# Substitutions in a minibinder for an HPt domain-containing protein

The target is an HPt domain-containing protein from leotiomyceta.

Target sequence: MRRPMFNRNLASAHSKGSAKSAYSTGTDGVQSEDDSAGPLDLGENIDAATFEQILEMDDDEDEREFSKSIVYDFFTQAEGTFQKMDSNLEKRDLEQLSALGHFLKGSSATLGLAKVKDSCEKIQHFGAHKDASGIEDELDDDVCLKNCKTTIEQAKKEFAEVEVALRRFYREEGS

Starting binder sequence: EEEEEEEDEEDDIDEKFMEFLEAIAEFLAELRKGKGPGHKDAKEVFKQRYREWRESVKKKKDDDE

Predicted complex (target, then binder):
């Protein structure tokens, strides 16, 4: 169980590229032709190594149908969660906002949505009267609500980019 | 009176979704150990949890229409 991360097995399977900066630090994602059907470039919002493991949910005979269904259902669930977040901002219900952040953080982490997960973690902390790191208290409800609102807007933007990238991925696979 | 039953149904759907996500996480953990019997067992578990969640969402959607 002490396997270092995913990368030993997955990196040897498909790529000799620099896995540590595939999402670029200001450099374009120029990659080798390690994937003849096209590179698995899911952008900065999706951990490609984690998502490749998600694709293992598909049996050989399912042709991505199972993972696609799960991912698309996640989009529906996330949209509903964001709507509940907006409603609870209006209600000033920090406890419910924290619970909603925790809920979406879990699903985002599972699918490798690193930025959405980090944003949801911050929402969870702000709703629990904490700062973004969860270490220091923030007892002013108005500050917590303002931080939640700003972070929810950021999470929605990050999620929208994820949705565009993954719908494109499955459209290319489903043809 | 009926409002509490509606909230309980939505909570049950969300609980099933969380169980499904946990089953995916278990599958990924088994995958890191290598493909063996635990990996196949975990795959069947998350498929079952996914079906359960999908069925509860479909039931609620039918009731709302």
């Amino acid at each position: 169980m002490r396997r270092p991360m995913f990368n030993r097995n997955l990196a040897s399977a498909h790529s000799k590229g620099s896995a540590k900066s595939a999402y670029s630090t200001g450099t374009d994602g120029v990659q080798s032709e390690d994937d003849s059907a096209g590179p698995l470039d899911l952008g900065e919002n999706i951990d490609a190594a984690t998502f490749e493991q998600i694709l293992e949910m598909d049996d050989d005979e399912d042709e991505r149908e199972f993972s696609k269904s799960i991912v698309y259902d996640f989009f529906t669930q996330a949209e509903g969660t964001f709507q509940k977040m907006d409603s609870n901002l209006e209600k000033r219900d920090l406890e419910q906002l924290s619970a909603l952040g925790h809920f979406l953080k879990g699903s985002s982490a599972t699918l490798g949505l690193a930025k959405v997960k980090d944003s949801c973690e911050k929402i969870q902390h702000f709703g629990a009267h904490k700062d973004a790191s969860g270490i220091e208290d923030e007892l002013d409800d108005d500050v917590c609500l303002k931080n939640c609102k700003t972070t929810i807007e950021q999470a929605k933007k990050e999620f929208a980019e994820v949705e565009v990238a993954l719908r494109r991925f499955y459209r290319e696979e489903g043809s | 009176e009926e409002e509490e039953e509606e909230e309980d149904e939505e909570d049950d759907i969300d609980e099933k979704f969380m169980e499904f996500l946990e089953a995916i996480a278990e599958f990924l953990a088994e995958l890191r150990k290598g493909k063996g019997p635990g990996h196949k067992d975990a795959k069947e578990v998350f498929k079952q949890r996914y079906r359960e969640w999908r069925e509860s969402v479909k039931k609620k959607k039918d009731d709302d229409e």

All structures and outcomes here are computed predictions of the interface, and none has been checked by experiment.

## The binder's helices and connecting loop

What do Phe20→Leu, Leu28→Arg and Arg54→Ala do to the starting binder?

Result: The mutant scores above the starting design and becomes the reference. In helix 1, Leu28 packs against target Gln53 and Ile54, whereas Arg28 both packs against Gln53 and hydrogen-bonds to it and to the backbone of target Thr110. Arginine's long stem and polar tip may suit this partly polar patch. Leu20 loses the phenylalanine's contact with target Ile70, and Ala54 in helix 2 gives up a salt bridge to target Asp73. The credit cannot be divided among the substitutions.

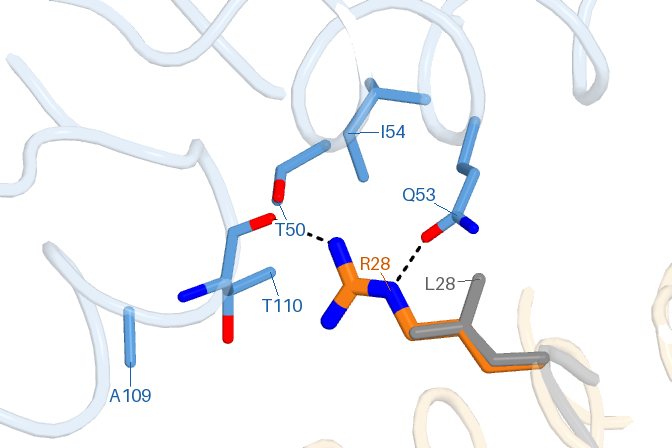
Leu28→Arg near target Gln53, Ile54 and Thr110, with the old binder laid onto the new pose, the old side chain gray, the new one orange and target residues blue. These views use one predicted model apiece and draw its polar contacts as dashes; only those that persist from model to model count as bonds in the text.

How does the binder respond to Ala29→Ile in helix 1 and Gly36→Ala in the loop?

Result: The calculation disfavors the pair. Neither original residue has a steady target contact, and the mutant cannot be placed on the target with confidence. The contacts offer no explanation, though the loop may need glycine's flexibility.

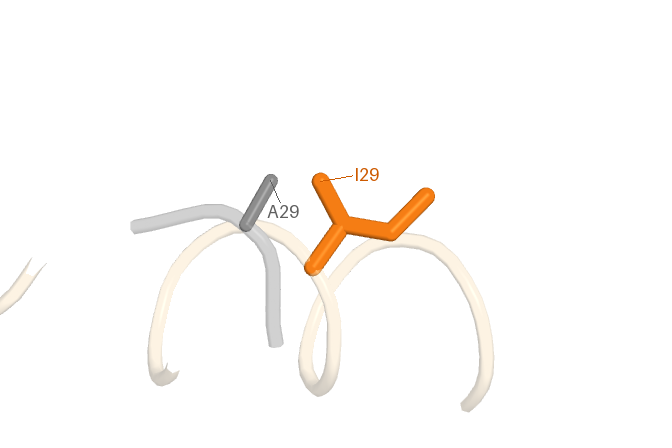
Ala29→Ile, with no target residue near enough to draw.

What happens with Leu21→Met in helix 1 and Phe46→Met in helix 2?

Result: This mutant scores far above the reference and replaces it. Leu21 lies against target Gly106, while Met21 packs against target Ser107 and Thr110. Met46 keeps the phenylalanine's contacts with target Met57 and Phe66 but leaves Ile70. The pose shifts, and binder Asp14 gains a hydrogen bond to target Gln77 and a salt bridge to Lys84. Flexible methionines may let the helices settle more comfortably, though neither is tested alone.

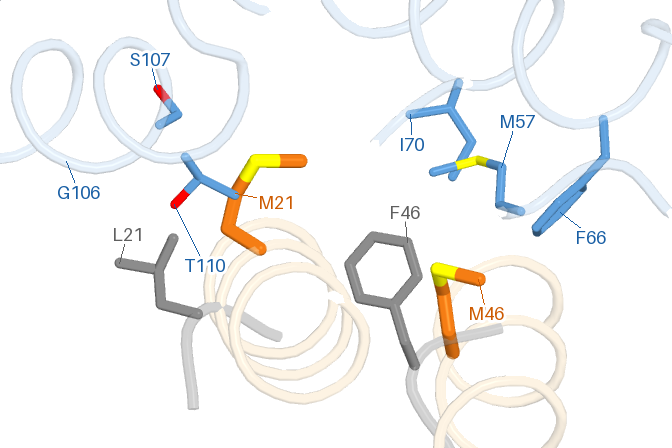
Phe46→Met and Leu21→Met among target Met57, Phe66, Ile70, Gly106, Ser107 and Thr110.

What comes of Leu20→Phe and Leu31→His, both in helix 1?

Result: The mutant falls far below the reference. Leu20, which now touches target Ile70, shares that contact with its replacement, and His31 lies against target Gln53 and Glu56 as Leu31 does. Binder Lys35 loses its salt bridge to target Glu56. Rigid rings may fit less well here than leucines, but the similar contacts explain little of so large a drop.

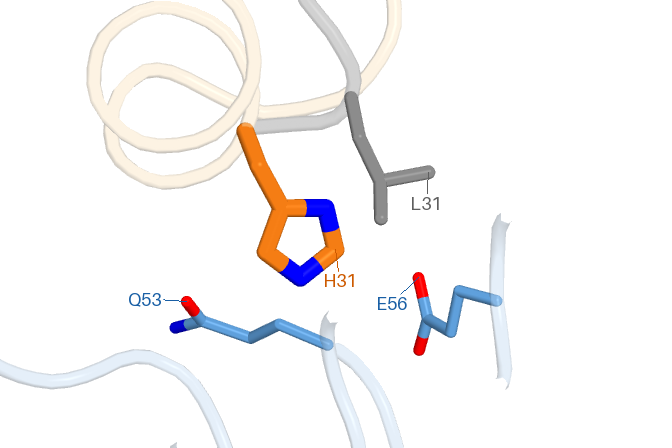
Leu31→His beside target Gln53 and Glu56.

## Around target Gln77

How do Asp14→Glu in helix 1 and Trp53→Phe in helix 2 fare?

Result: The calculation favors this mutant, and it becomes the reference. Glu14 retains the salt bridge to target Lys84 but drops the aspartate's contacts with target Gln77 and Phe103. Binder Phe53 packs against target Asp73, as the tryptophan does, and also against Gln77. The smaller ring may sit better there, or the longer acid may reach the lysine more easily.

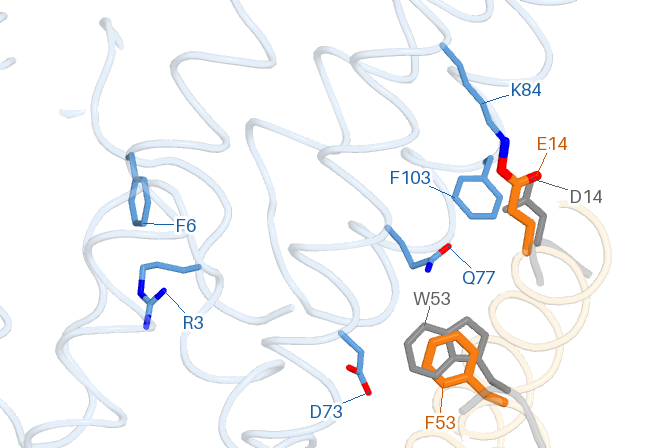
Asp14→Glu and Trp53→Phe near target Asp73, Gln77, Lys84 and Phe103.

What is the effect of Lys33→Asp in helix 1 with Val57→Leu in helix 2?

Result: The pair scores below the reference. Binder position 33 has no steady target contact with either side chain, and Leu57 only grazes target Gln77, where the valine has no steady contact. The interface does not account for the decline; reversing a charge might affect the binder's own helix.

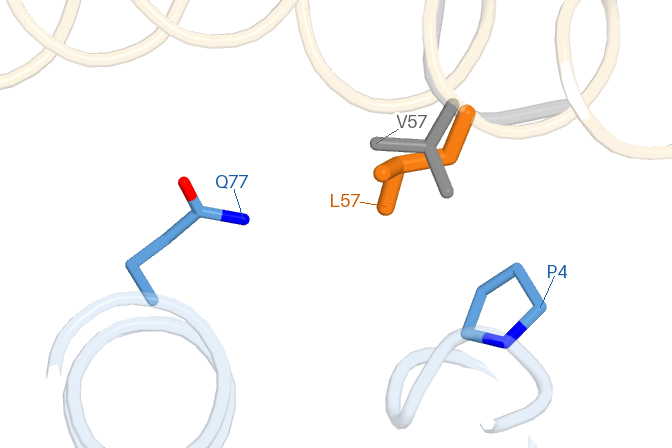
Val57→Leu near target Pro4 and Gln77, with the old binder laid onto the new pose.

## Around target Met57

What if Lys33→Asp is paired with Ile24→Leu, in the middle of helix 1?

Result: The calculation strongly disfavors the combination. Ile24 packs against target Met57, Ile70 and Thr110, and Leu24 trades Ile70 for Ile54. Binder Asp33 again has no steady partner. Moving the side chain's branch point may spoil the fit to this hydrophobic patch, although the charge reversal could contribute.

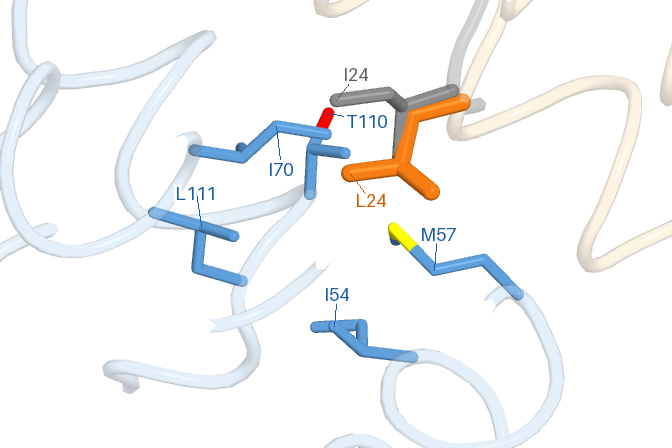
Ile24→Leu among target Ile54, Met57, Ile70, Thr110 and Leu111.

How does Ile24→Leu fare alongside His39→Pro and Ala54→Ser in helix 2?

Result: This mutant scores below the reference. Leu24 makes the same trade of target Ile70 for Ile54, and binder positions 39 and 54 have no steady target contact before or after. Binder Lys43 gains a hydrogen bond to the backbone of target Met57, while binder Lys35 loses its salt bridge to target Glu56. Proline and serine could also make the helix less stable.

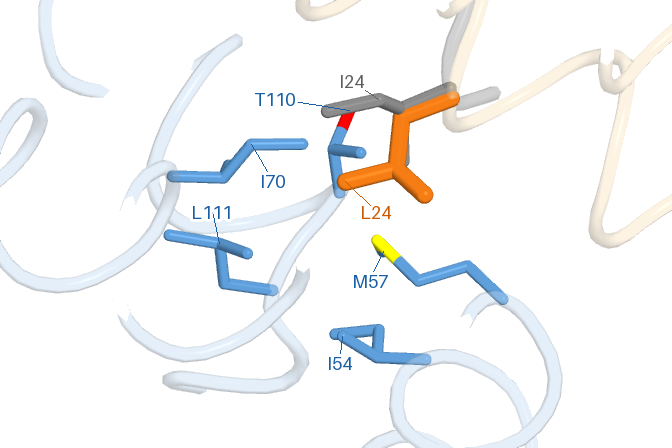
Ile24→Leu with target Ile54, Met57, Ile70 and Thr110.

What does Ile24→Leu do together with Lys43→Val in helix 2?

Result: It is disfavored by the calculation. Lys43 packs against target Met57 and forms a salt bridge with Asp59, but the short, uncharged valine does neither. Leu24 again leaves target Ile70 for Ile54, and binder Arg28 stops packing against target Gln53. The lost charge pairing and the altered packing are both plausible causes.

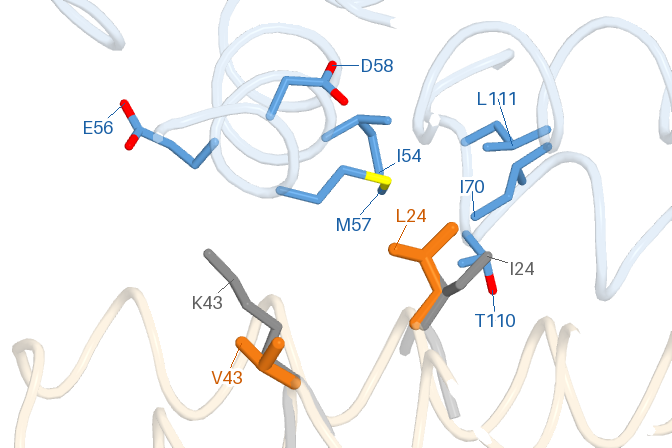
Ile24→Leu and Lys43→Val near target Ile54, Glu56, Met57, Asp58 and Ile70.

## From target Gln53 across to Phe103

What follows from Arg28→Asp and Arg32→Ser in helix 1?

Result: The mutant lands below the reference. Arg28 packs against target Thr50, Gln53 and Ile54 and hydrogen-bonds to Gln53 and the Thr110 backbone, whereas Asp28 merely brushes Gln53. Aspartate is short and cannot donate hydrogen bonds, which probably matters here. Binder position 32 has only a glancing contact with target Gln53 either way.

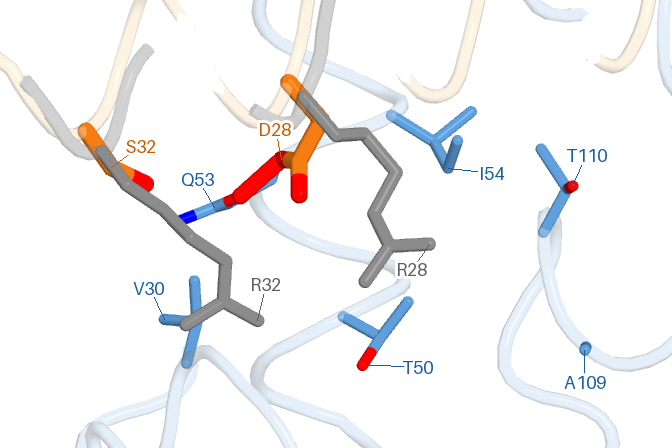
Arg28→Asp and Arg32→Ser near target Thr50, Gln53, Ile54 and Thr110.

How does the calculation treat Phe27→Leu in helix 1 with Tyr50→Ala in helix 2?

Result: It strongly disfavors them. Leu27 keeps the contact with target Met57 but loses Glu56. Tyr50 packs against target Phe66 and Ile70 and hydrogen-bonds to Asp73, while Ala50 retains only Phe66. Binder Phe17 and Met21 pick up contacts, but binder Glu10 and Leu31 lose theirs. Removing the rings likely leaves the target's hydrophobic surface poorly covered.

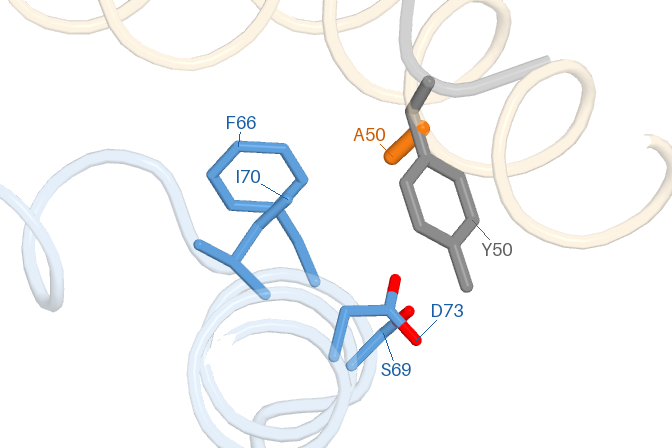
Tyr50→Ala facing target Phe66, Ser69, Ile70 and Asp73.

Where do Phe17→Leu and Arg32→Lys in helix 1, plus Tyr50→Gln, leave the binder?

Result: They leave it far below the reference. Leu17 still meets target Gln77 and Phe103 but loses Phe74, which binder Met21 now touches. Gln50 packs against target Phe66 and Ile70 without the hydrogen bond to Asp73, and Lys32 loses a faint contact with target Gln53. Tyrosine's combination of ring and hydroxyl may be hard to replace, though the smaller residue at 17 may also cost something.

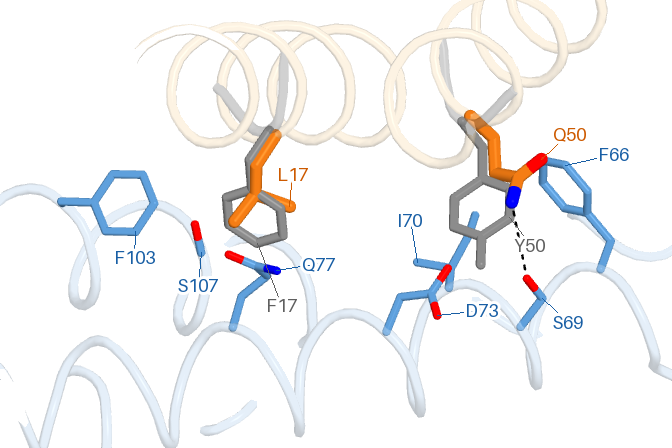
Phe17→Leu and Tyr50→Gln near target Phe66, Ile70, Asp73, Gln77 and Phe103, with the old binder laid onto the new pose.

What happens when Ile24→Leu and Tyr50→Ala are combined?

Result: The mutant scores far below the reference. Leu24 moves toward target Ile54, both new residues lose contact with target Ile70, and Ala50 cannot hydrogen-bond to target Asp73. Binder Phe17 gains a contact with Asp73, evidently too little to compensate. The pattern suggests that covering target Ile70 matters.

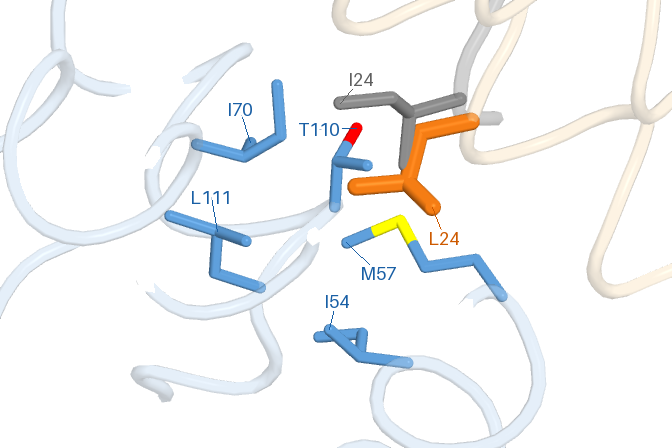
Ile24→Leu near target Ile54, Met57, Ile70 and Thr110.

What do Phe17→Tyr, Met21→Ser and Leu31→His do along helix 1?

Result: The calculation strongly disfavors the set. In the reference, Phe17 packs against target Phe74, Gln77 and Phe103, Met21 against Ser107 and Thr110, and Leu31 against Gln53 and Glu56. The mutant yields no reliable pose, so its contacts are unknown. Each substitution makes the binding face more polar, which may weaken the predicted binding.

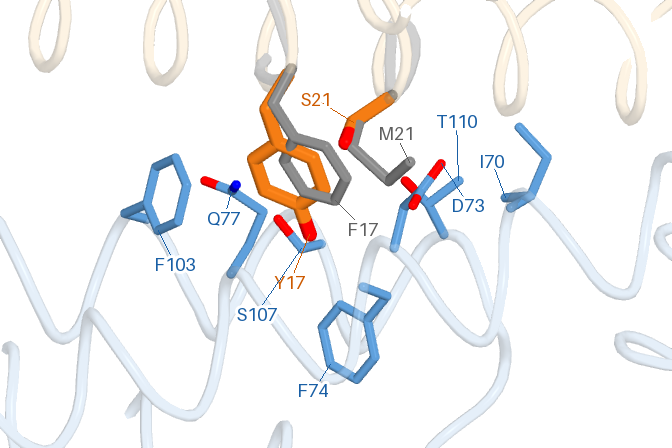
Phe17→Tyr and Met21→Ser near target Phe74, Gln77, Phe103, Ser107 and Thr110, with the mutant laid onto the reference pose.

How do Leu20→Tyr in helix 1 and Lys47→Ala in helix 2 compare with the reference?

Result: They score far below it. Leu20 packs against target Ile70, but the bulkier Tyr20 only skims Ile70 and Phe66. Ala47 forfeits the lysine's salt bridge to target Asp59 and its packing against Phe66. Binder Phe27 and Lys35 also lose target Glu56, suggesting that the disturbance spreads along the interface.

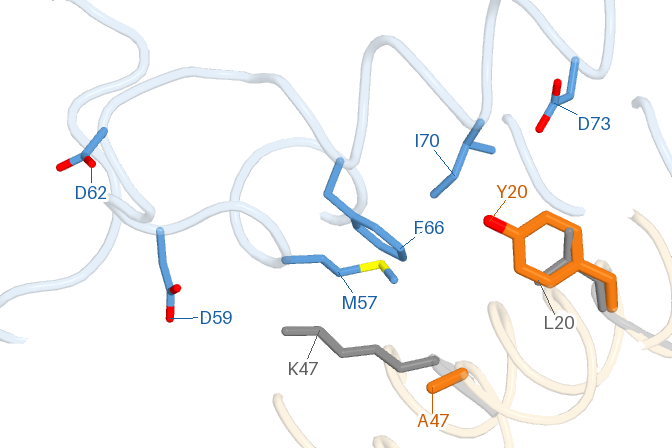
Lys47→Ala and Leu20→Tyr near target Asp59, Phe66 and Ile70.

What is the outcome of Leu20→Val with Arg28→Ala in helix 1?

Result: The pair is disfavored by the calculation. Val20 scarcely reaches target Ile70. Ala28 still packs against target Gln53 but lacks the arginine's hydrogen bonds and its contacts with target Thr50 and Ile54. Both side chains are probably too short, despite new contacts from binder Phe17, Met21 and Tyr50.

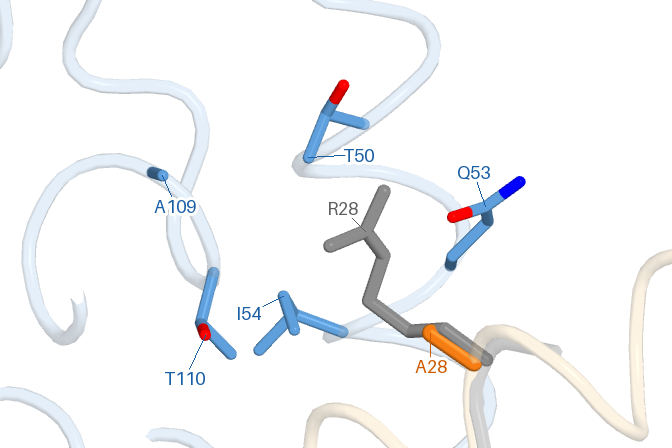
Arg28→Ala near target Thr50, Gln53, Ile54 and Thr110.

## The interface as a whole

The best design carries Asp14→Glu, Phe20→Leu, Leu21→Met, Leu28→Arg, Phe46→Met, Trp53→Phe and Arg54→Ala. It scores far above the starting binder, and its interface is predicted with confidence.

Final binder sequence: EEEEEEEDEEDDIEEKFMELMEAIAEFRAELRKGKGPGHKDAKEVMKQRYREFAESVKKKKDDDE

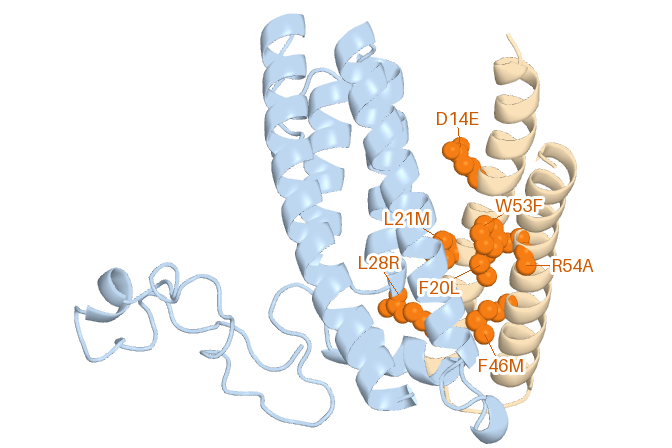
The whole final complex, with the target pale blue, the binder pale orange and side chains that differ from the start as orange spheres.

Because every mutant combines substitutions, preferences at single positions are inferences. The predictions favor a closely fitted hydrophobic center, with binder Leu20, Ile24, Phe27 and Met46 covering target Met57, Phe66 and Ile70. Binder Tyr50 adds a ring and a hydrogen bond to target Asp73. Alongside, they favor flexible Met21 against target Ser107 and Thr110, aromatic Phe17 against target Phe74 and Phe103, and binder Phe53 against target Asp73 and Gln77.

At the rim, the predictions favor Leu31 against target Gln53 and Glu56, and long charged side chains elsewhere: Arg28 for target Gln53 and the Thr110 backbone, Lys35 for target Glu56, Lys43 and Lys47 for target Asp59, and Glu10 and Glu14 for target Lys84.

In the combinations tried, the predictions disfavor replacing binder Tyr50, putting leucine at 24 or histidine at 31, using a ring or valine at 20, and shortening Arg28, Lys43 or Lys47. Binder positions that make no steady target contact, such as 29, 33 and 36, should not be assumed free to change.